# A nanobody against region 4 of Blautia Sigma-70

The target was region 4 of Sigma-70 from Blautia.

Target sequence: MPHGSGGGDLSGYAARMDELERKIIKARYKRIQILKEIRDHIERMEDENEKDVLVYRYIRNMKWEDIAVKMNYRRQHVLRIHGKALINFKM

Starting nanobody, numbered sequentially along the chain: QVQLQESGGGLVQPGGSLRLSCAASGDVSSISSMGWYRQSPGKQRELVATITSGGTTNHVYSVKGRFTISRENAKNAWYLQMNSLKPEDTGVYYCHADLRSLYESWGQGTQVTVSS

The two are predicted to dock like this:
Amino acid sequence: MPHGSGGGDLSGYAARMDELERKIIKARYKRIQILKEIRDHIERMEDENEKDVLVYRYIRNMKWEDIAVKMNYRRQHVLRIHGKALINFKM
Amino acid sequence: QVQLQESGGGLVQPGGSLRLSCAASGDVSSISSMGWYRQSPGKQRELVATITSGGTTNHVYSVKGRFTISRENAKNAWYLQMNSLKPEDTGVYYCHADLRSLYESWGQGTQVTVSS
């Protein structure tokens, strides 16, 4: 990102702010589309526990300890499901 | 679409109790489980408790024995009974729903403040 110094041109500042806003919106849109594609692929998986672990971890950004509580499993068992889920995730 | 509305937050002394309520509206049949999360200032939002459509409940260790999640099917309402409150329980409490098709919905949050 270029840096202006001194008392910058107001029209130049406004143009840079508009460009930055457009880039942020485009990046957010791309993230939404990628997450939708990942969710759709997870939904096609067969095992419900594997789907849940992937959604909780990568879509919802939950900590492993919280996933374990939510699923009523020990943390180690969740990690075992996660390993299987990564193998079975077909992208 | 599911909309969630929390109520029941407030200011309470240590050792006191509060009951949070969550009312669900919209496509409530799509809810597969409900939960409560909380966020203390400067910290990440964390799980507190969950309840499945079958009635199975789970609570994180820090609230076991003190908090109880429950459901009232006739009202499409969920509750968090919070007893023996401590200052570290202070935060914004959010109602959360897991939906079929792997989506989720959040309430707006209700403030719980535990101070002497």

All structures and binding outcomes described here came from computation, and none was measured.

## 1. Tyr103 to Met and Glu104 to Ala

Replacing the binder's Tyr103 with Met and Glu104 with Ala, both in CDR3, was predicted to diminish binding. In the starting design, Tyr103 lay against the target's Arg39 and made a backbone hydrogen bond to target Arg60, while Glu104 rested on Arg60 and formed a salt bridge with it. The mutant could not be placed reliably on the target. Losing either the aromatic ring or the negative charge could have weakened the hold on these arginines, but the two effects could not be separated. The starting design remained the running best.

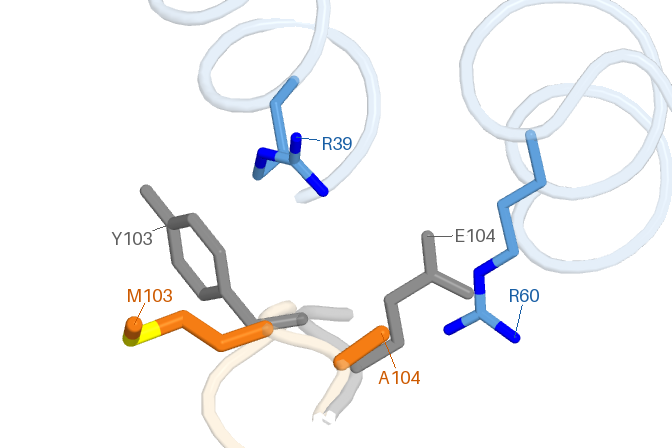
Tyr103 to Met and Glu104 to Ala near target Arg39 and Arg60, with the mutant laid onto the earlier pose, old side chains in gray, new ones in orange and target residues in blue. Only one of the repeated predictions is pictured each time, with dashes for its possible hydrogen bonds; the description keeps to bonds found in a majority of the models.

## 2. Asn58 to Ser

Computed binding went up when the binder's Asn58, in CDR2, was changed to Ser. Asn had leaned on the target's Val69 and Asn72, where a helix gives way to a loop. Ser gave up the Asn72 contact but stayed against Val69 and formed a hydrogen bond to its backbone. Backbone groups at the end of a helix often lack partners, and the small hydroxyl probably supplied one that Asn had not reached in this setting. The mutant became the running best.

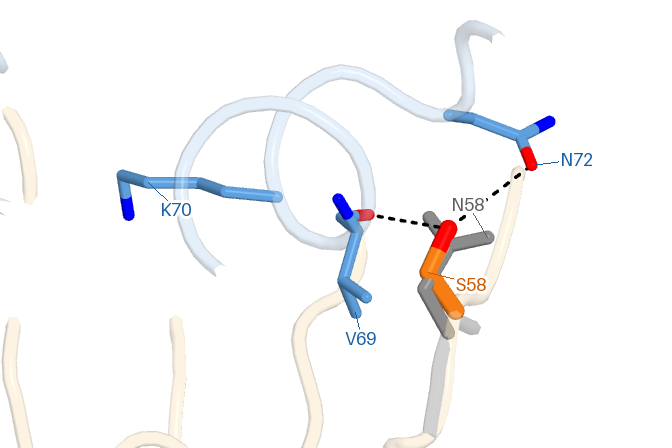
Asn58 to Ser, shown with target Val69, Lys70 and Asn72.

## 3. Tyr103 to Asp

Changing the binder's Tyr103 to Asp was predicted to be severely damaging. The Tyr ring had rested on target Arg39, with its backbone bonded to target Arg60, and no dependable model of the complex emerged with Asp. An acid might seem a natural partner for arginine, but arginine also offers a flat guanidinium group and a hydrocarbon stem on which a ring can lie. The result suggested that this broad surface mattered more here than an opposite charge. Tyr103 was retained.

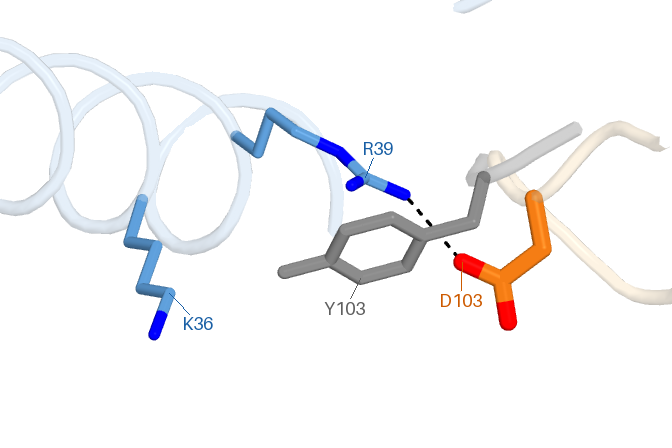
Tyr103 to Asp, shown with target Lys36 and Arg39.

## 4. Leu102 to Gly

The mutant with Gly in place of the binder's Leu102 ranked far lower than the running best. This CDR3 leucine had nestled among the target's helical residues Arg39, Ile42, Glu43 and Val55, and its backbone had bonded to target Arg60. With Gly, the binder's position became uncertain. Removing the side chain would leave the nonpolar patch around Ile42 and Val55 uncovered and make the loop more flexible, and either could have contributed. The replacement was discarded.

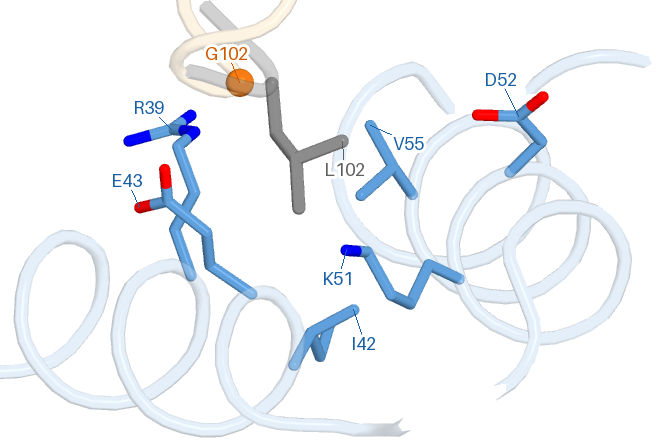
Leu102 to Gly, with the mutant laid onto the earlier pose, among target Arg39, Ile42, Glu43, Lys51, Asp52 and Val55.

## 5. Glu104 to Leu

Replacing the binder's Glu104 with Leu sent computed binding sharply down. Glu had both lain against target Arg60 and paired with its charge, whereas the Leu mutant yielded no trustworthy binding geometry. Leu offers comparable bulk but cannot form a salt bridge, so the carboxylate was probably the important feature. This also fitted the first mutant, which had lacked the same acid. The running best kept Glu104.

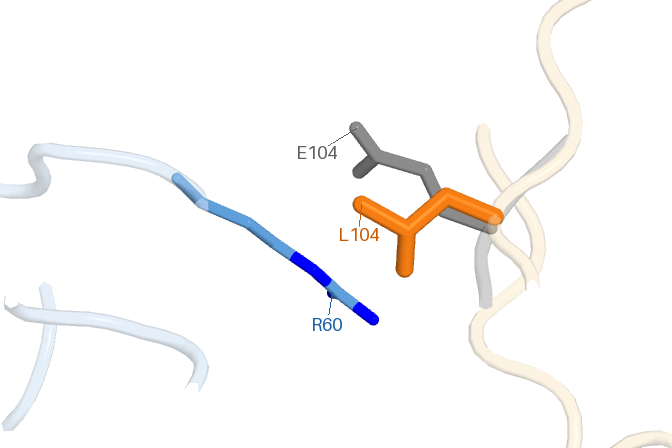
Glu104 to Leu beside target Arg60, with the mutant laid onto the earlier pose.

## 6. Thr50 to Asn

Thr50 to Asn, in the binder's CDR2, was predicted to boost binding. Thr had only grazed the target's Lys70. Asn settled against that lysine and hydrogen-bonded to both its side chain and its backbone. Elsewhere, the binder's Tyr37 gained a hydrogen bond to Lys70, and its Ser58 came into contact with target Asn72. An amide can both donate and accept hydrogen bonds, and its slightly longer reach apparently turned a marginal contact into a well-matched one. This mutant, carrying Asn50 and Ser58, became the running best.

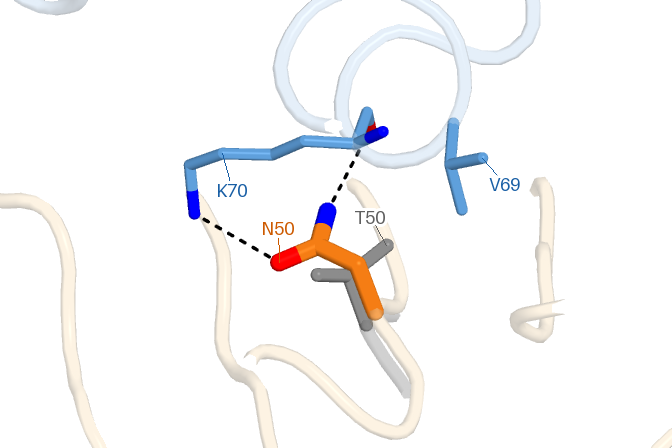
Thr50 to Asn, shown with target Val69 and Lys70.

## 7. Thr57 to Gln and Leu102 to Trp

Together, the binder replacements Thr57 to Gln in CDR2 and Leu102 to Trp in CDR3 were computed to be unfavorable. Thr57 had only brushed target Asn72, and Gln found no lasting partner. Trp102 kept Leu's contacts with target Arg39, Glu43 and Val55 and reached Lys51, but lost Ile42 and the backbone hydrogen bond to Arg60.

The binder's Leu47 gained contact with target Asp66, while binder Tyr37 lost its bond to Lys70, Ser58 left Asn72, and Tyr103 no longer lay on Arg39. The large indole may have fitted poorly and shifted the loop, although a contribution from Gln57 could not be excluded. Neither replacement was kept.

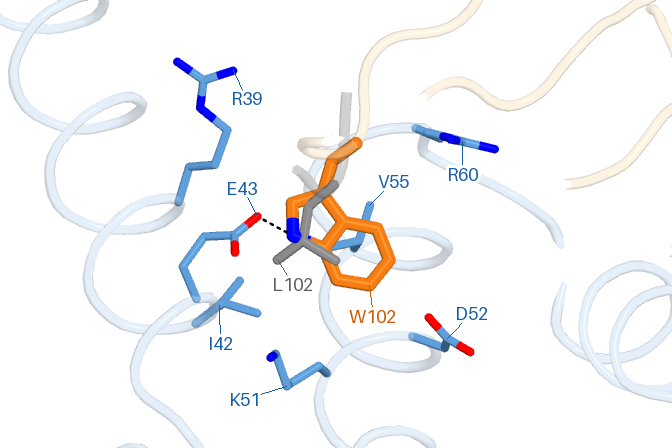
Leu102 to Trp among target Arg39, Ile42, Glu43, Lys51, Asp52, Val55 and Arg60.

## 8. Ser33 to Asn and Ser101 to Lys

Pairing Ser33 to Asn in the binder's CDR1 with Ser101 to Lys in its CDR3 was predicted to be advantageous. Ser33 had been at the fringe of target Lys70, whereas Asn33 formed a hydrogen bond to target Tyr56. Lys101, like the Ser before it, only skimmed target Arg39 and Glu43. The binder's Leu47 gained contact with target Asp66, although binder Tyr37 and Tyr103 lost hydrogen bonds to Lys70 and Arg39, respectively, and Ser58 lost touch with Asn72.

The new bond to Tyr56 was a plausible source of the gain, but neither replacement was tested alone. Both were carried forward in the new running best.

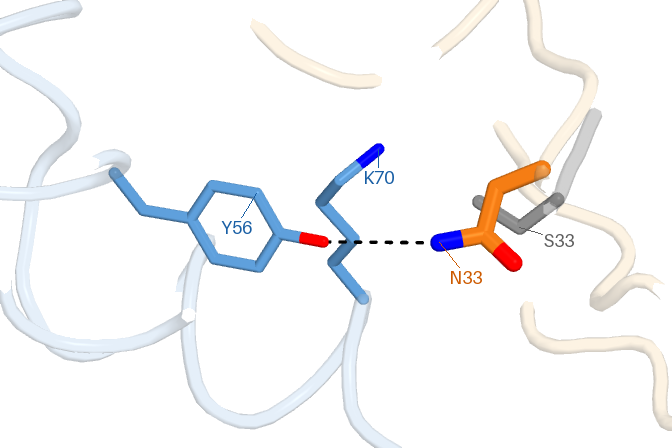
Ser33 to Asn, shown with target Tyr56 and Lys70.

## 9. Lys101 to Arg

With the binder's Lys101 changed to Arg, the mutant ranked lower. Lys had made only glancing contact with target Arg39 and Glu43. Arg formed salt bridges with target Glu43, Glu48 and Asp52, lay against Lys51 and Val55, and made a backbone hydrogen bond to Arg60. It also brought its positive charge close to that of Lys51, and the binder's Leu102 lost its own backbone bond to Arg60.

Charge repulsion and a rearranged loop may have outweighed the new pairings, though the contacts alone did not clearly explain the decline. Lys101 stayed.

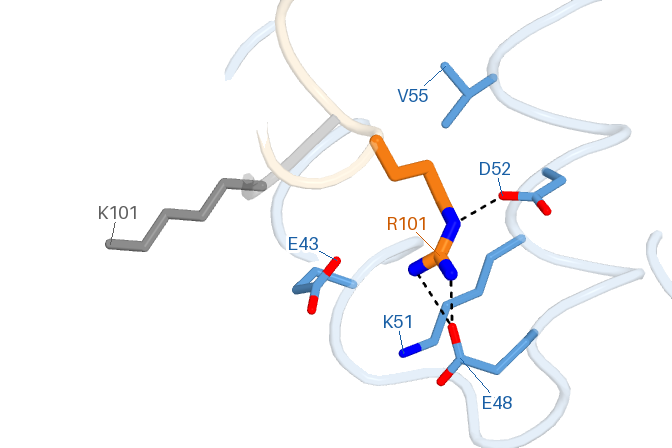
Lys101 to Arg, with the old binder laid onto the new pose, near target Glu43, Glu48, Lys51, Asp52 and Val55.

## 10. Leu102 to Ile

Exchanging the binder's Leu102 for Ile was predicted to diminish binding greatly. Ile still met target Arg39, Glu43 and Val55, but it lost Ile42 and the backbone hydrogen bond to Arg60, and the neighboring binder Tyr103 came away from Arg39. The Trp-containing mutant had lost these same contacts.

Ile has the volume of Leu but branches closer to the backbone, which changes both its reach and the loop conformations it favors. Taken with Gly and Trp, it suggested that the site required a particular shape as well as nonpolar character. The running best was unchanged.

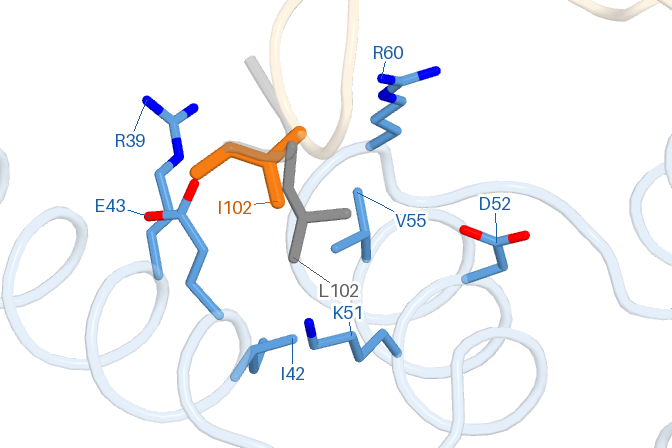
Leu102 to Ile among target Arg39, Ile42, Glu43, Lys51, Asp52, Val55 and Arg60.

## 11. Thr56 to Gly and Glu104 to Asp

The binder replacements Thr56 to Gly in CDR2 and Glu104 to Asp in CDR3 were together predicted to be tolerated, with essentially no change in rank. Thr56 had scarcely reached target Asn72, and Gly made no persistent contact. Asp104, like Glu, rested on target Arg60 and formed a salt bridge with it. Set beside the Ala and Leu mutants, this suggested that charge mattered more than length at position 104. With no clear gain, the pair was not adopted.

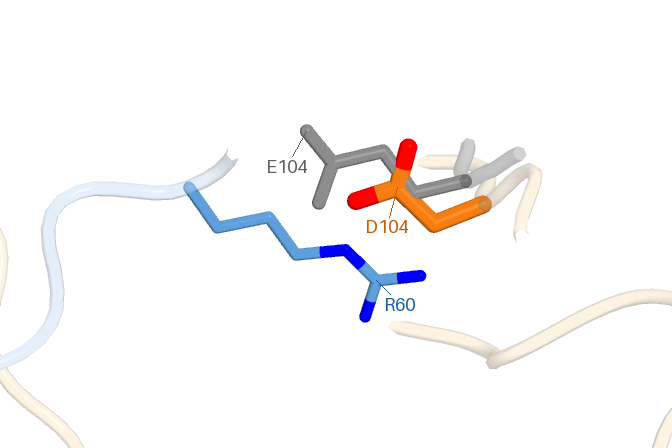
Glu104 to Asp beside target Arg60.

## 12. Asn50 to Asp

Computed binding stayed about level when the binder's Asn50 became Asp. The close fit and hydrogen bonds of Asn with target Lys70 gave way to a salt bridge with the same residue, and the binder's Ser58 gained a hydrogen bond to target Asn72. Asp is nearly the same shape as Asn but cannot donate a side-chain hydrogen bond, so the added charge attraction may simply have offset what was lost. Asn50 remained in the running best.

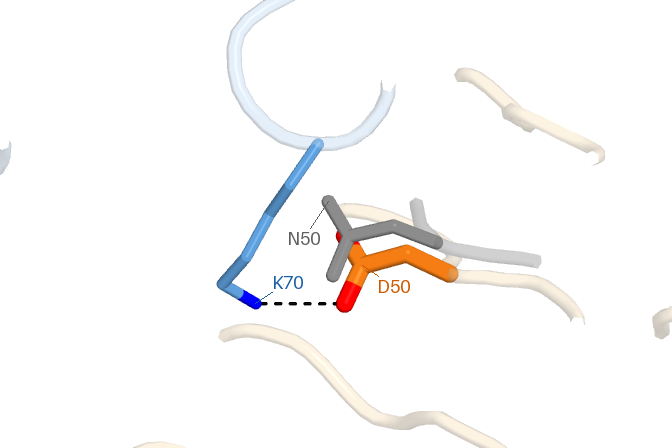
Asn50 to Asp beside target Lys70.

## 13. Asp98 to Tyr

Asp98 to Tyr, in the binder's CDR3, was computed to be highly unfavorable. Asp had formed salt bridges with both Arg60 and Lys70 of the target, linking the arginine engaged by CDR3 to the lysine engaged by CDR2. The Tyr mutant had no convincing placement on the target. A bulky neutral ring would remove the countercharge between these basic residues and might crowd them as well. Asp98 was kept.

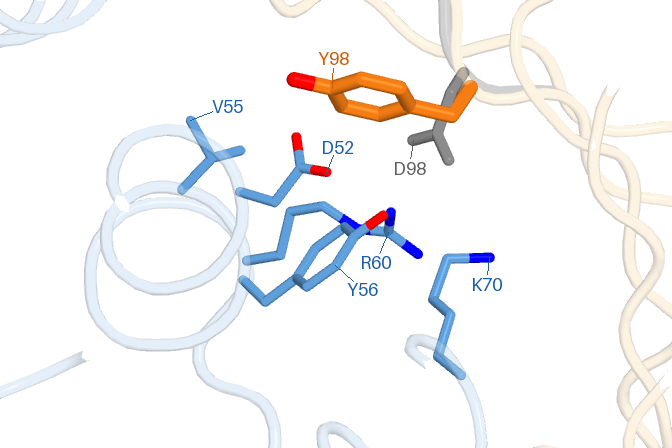
Asp98 to Tyr, shown with target Asp52, Val55, Tyr56, Arg60 and Lys70.

## 14. Asn50 to Glu

Replacing the binder's Asn50 with Glu made the mutant rank much lower. Glu lay against target Lys70 and formed a salt bridge with it, in place of Asn's hydrogen bonds to the lysine's side chain and backbone. Asp had made a similar trade without penalty, so the contacts did not account for the large drop. The extra methylene of Glu may have been hard to accommodate at such close range. The replacement was not carried forward.

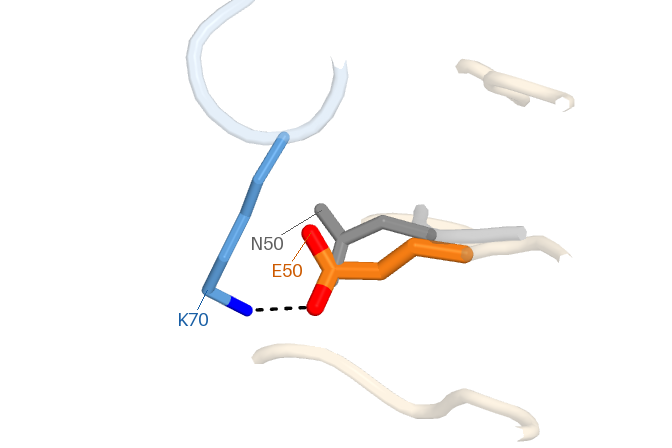
Asn50 to Glu beside target Lys70.

## 15. Ser58 to Asn

Returning the binder's Ser58 to the original Asn left computed binding roughly unchanged. Like Ser, Asn now touched target Val69 and bonded to its backbone, and it also reached Asn72 and the backbone of Lys70. The binder's Tyr37 and Asp98 gained hydrogen bonds to target Lys70 and Tyr56, respectively, while its Asn50 lost the bond to the Lys70 side chain.

The earlier advantage of Ser thus seemed to depend on its surroundings. In the starting design Asn58 had lacked the Val69 backbone bond, but after the intervening replacements either residue could provide it. The running best retained Ser58.

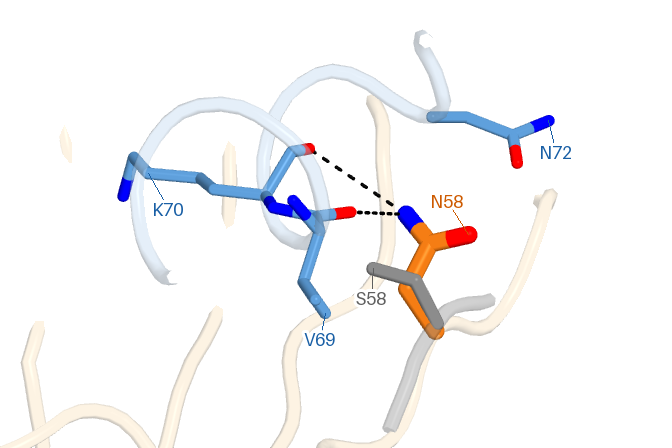
Ser58 to Asn, shown with target Val69, Lys70 and Asn72.

## 16. Asn50 to Leu

Putting Leu in place of the binder's Asn50 was predicted to be very damaging. Leu still touched target Lys70 but could make none of the amide's hydrogen bonds. The binder's Ser58 also lost its bond to the Val69 backbone, and its Leu102 no longer nestled against target Arg39 and Ile42, though it gained a backbone bond to Arg39. With the Thr, Asp and Glu results, this implied that position 50 needed a polar group at just the right distance from Lys70. Asn50 was kept.

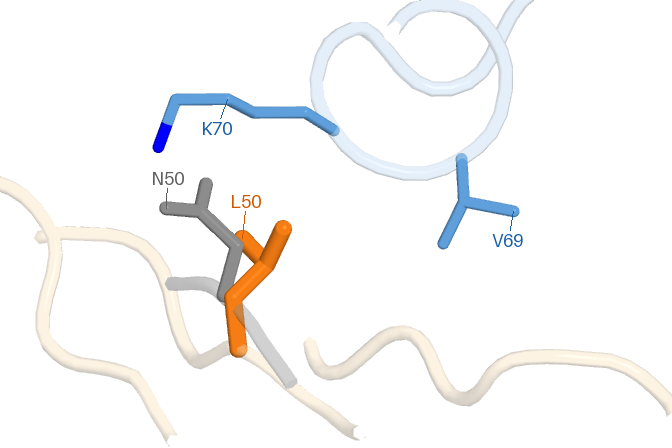
Asn50 to Leu, shown with target Val69 and Lys70.

## 17. Ser58 to Arg

Computed binding fell steeply when the binder's Ser58 was replaced with Arg. Ser had sat against target Val69 and bonded to its backbone, whereas the Arg mutant could not be positioned with any certainty. Both Ser and Asn were compact enough for this site. The long Arg side chain probably was not, and its positive charge may have been unwelcome near target Lys70. The running best stood.

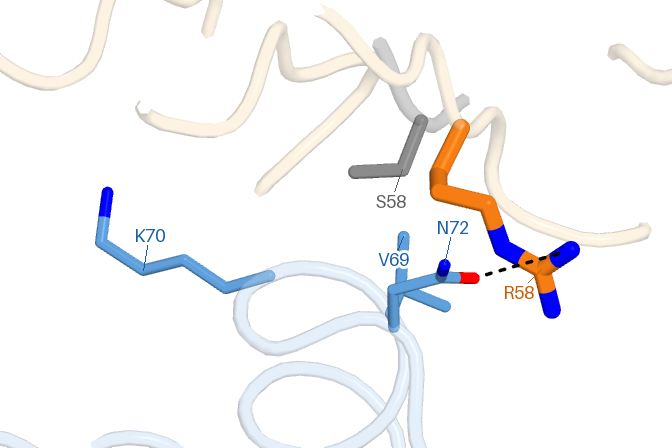
Ser58 to Arg, shown with target Val69, Lys70 and Asn72.

## The final design and what the target wants

The best design overall carried Ser33 to Asn, Thr50 to Asn, Asn58 to Ser and Ser101 to Lys. It ranked far higher than the starting nanobody, and its predicted interface was of moderate confidence.

Final sequence: QVQLQESGGGLVQPGGSLRLSCAASGDVSSISNMGWYRQSPGKQRELVANITSGGTTSHVYSVKGRFTISRENAKNAWYLQMNSLKPEDTGVYYCHADLRKLYESWGQGTQVTVSS

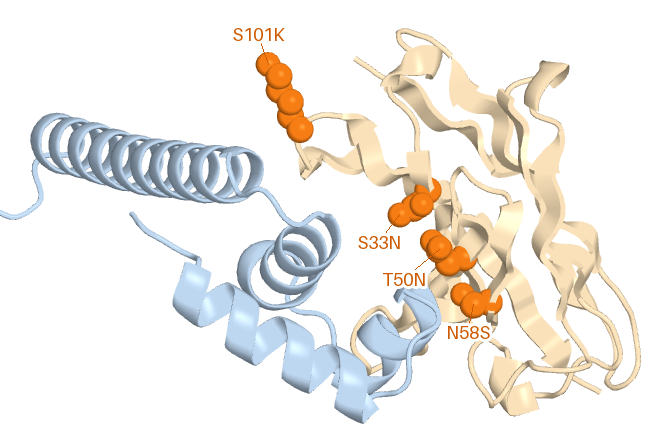
The whole final complex, with the target in pale blue, the binder in pale orange and the side chains that differ from the start as orange spheres.

The predictions favored a binder that met the target's Arg60 and Lys70 with well-placed acids and polar groups. In CDR3, this meant Asp98 between the two, and Glu or Asp at position 104 beside Arg60. The same loop needed Leu102 to cover the patch around target Ile42 and Val55, and did best with Tyr103 against target Arg39. The backbones of binder residues 102 and 103 also bonded to Arg60.

In CDR2, the predictions favored Asn or Asp at position 50, facing target Lys70, and Ser or Asn at position 58, bonded to the backbone of target Val69. Binder Asn33, which reached target Tyr56, and the peripheral Lys101 were supported only as a pair. The framework contributed untested contacts: binder Leu47 lay on target Asp66, Val69 and Lys70, Val60 touched Val69, and Glu46 paired with Lys63 while sitting near the like-charged Asp66.

The predictions argued against removing the acids at binder positions 98 and 104, reshaping Leu102, or trading the Tyr103 ring for Asp. They also disfavored Glu or Leu at position 50 and Arg at position 58 or 101. Added salt bridges did not by themselves improve computed binding, which appeared to depend on side chains having the right length and shape for their partners.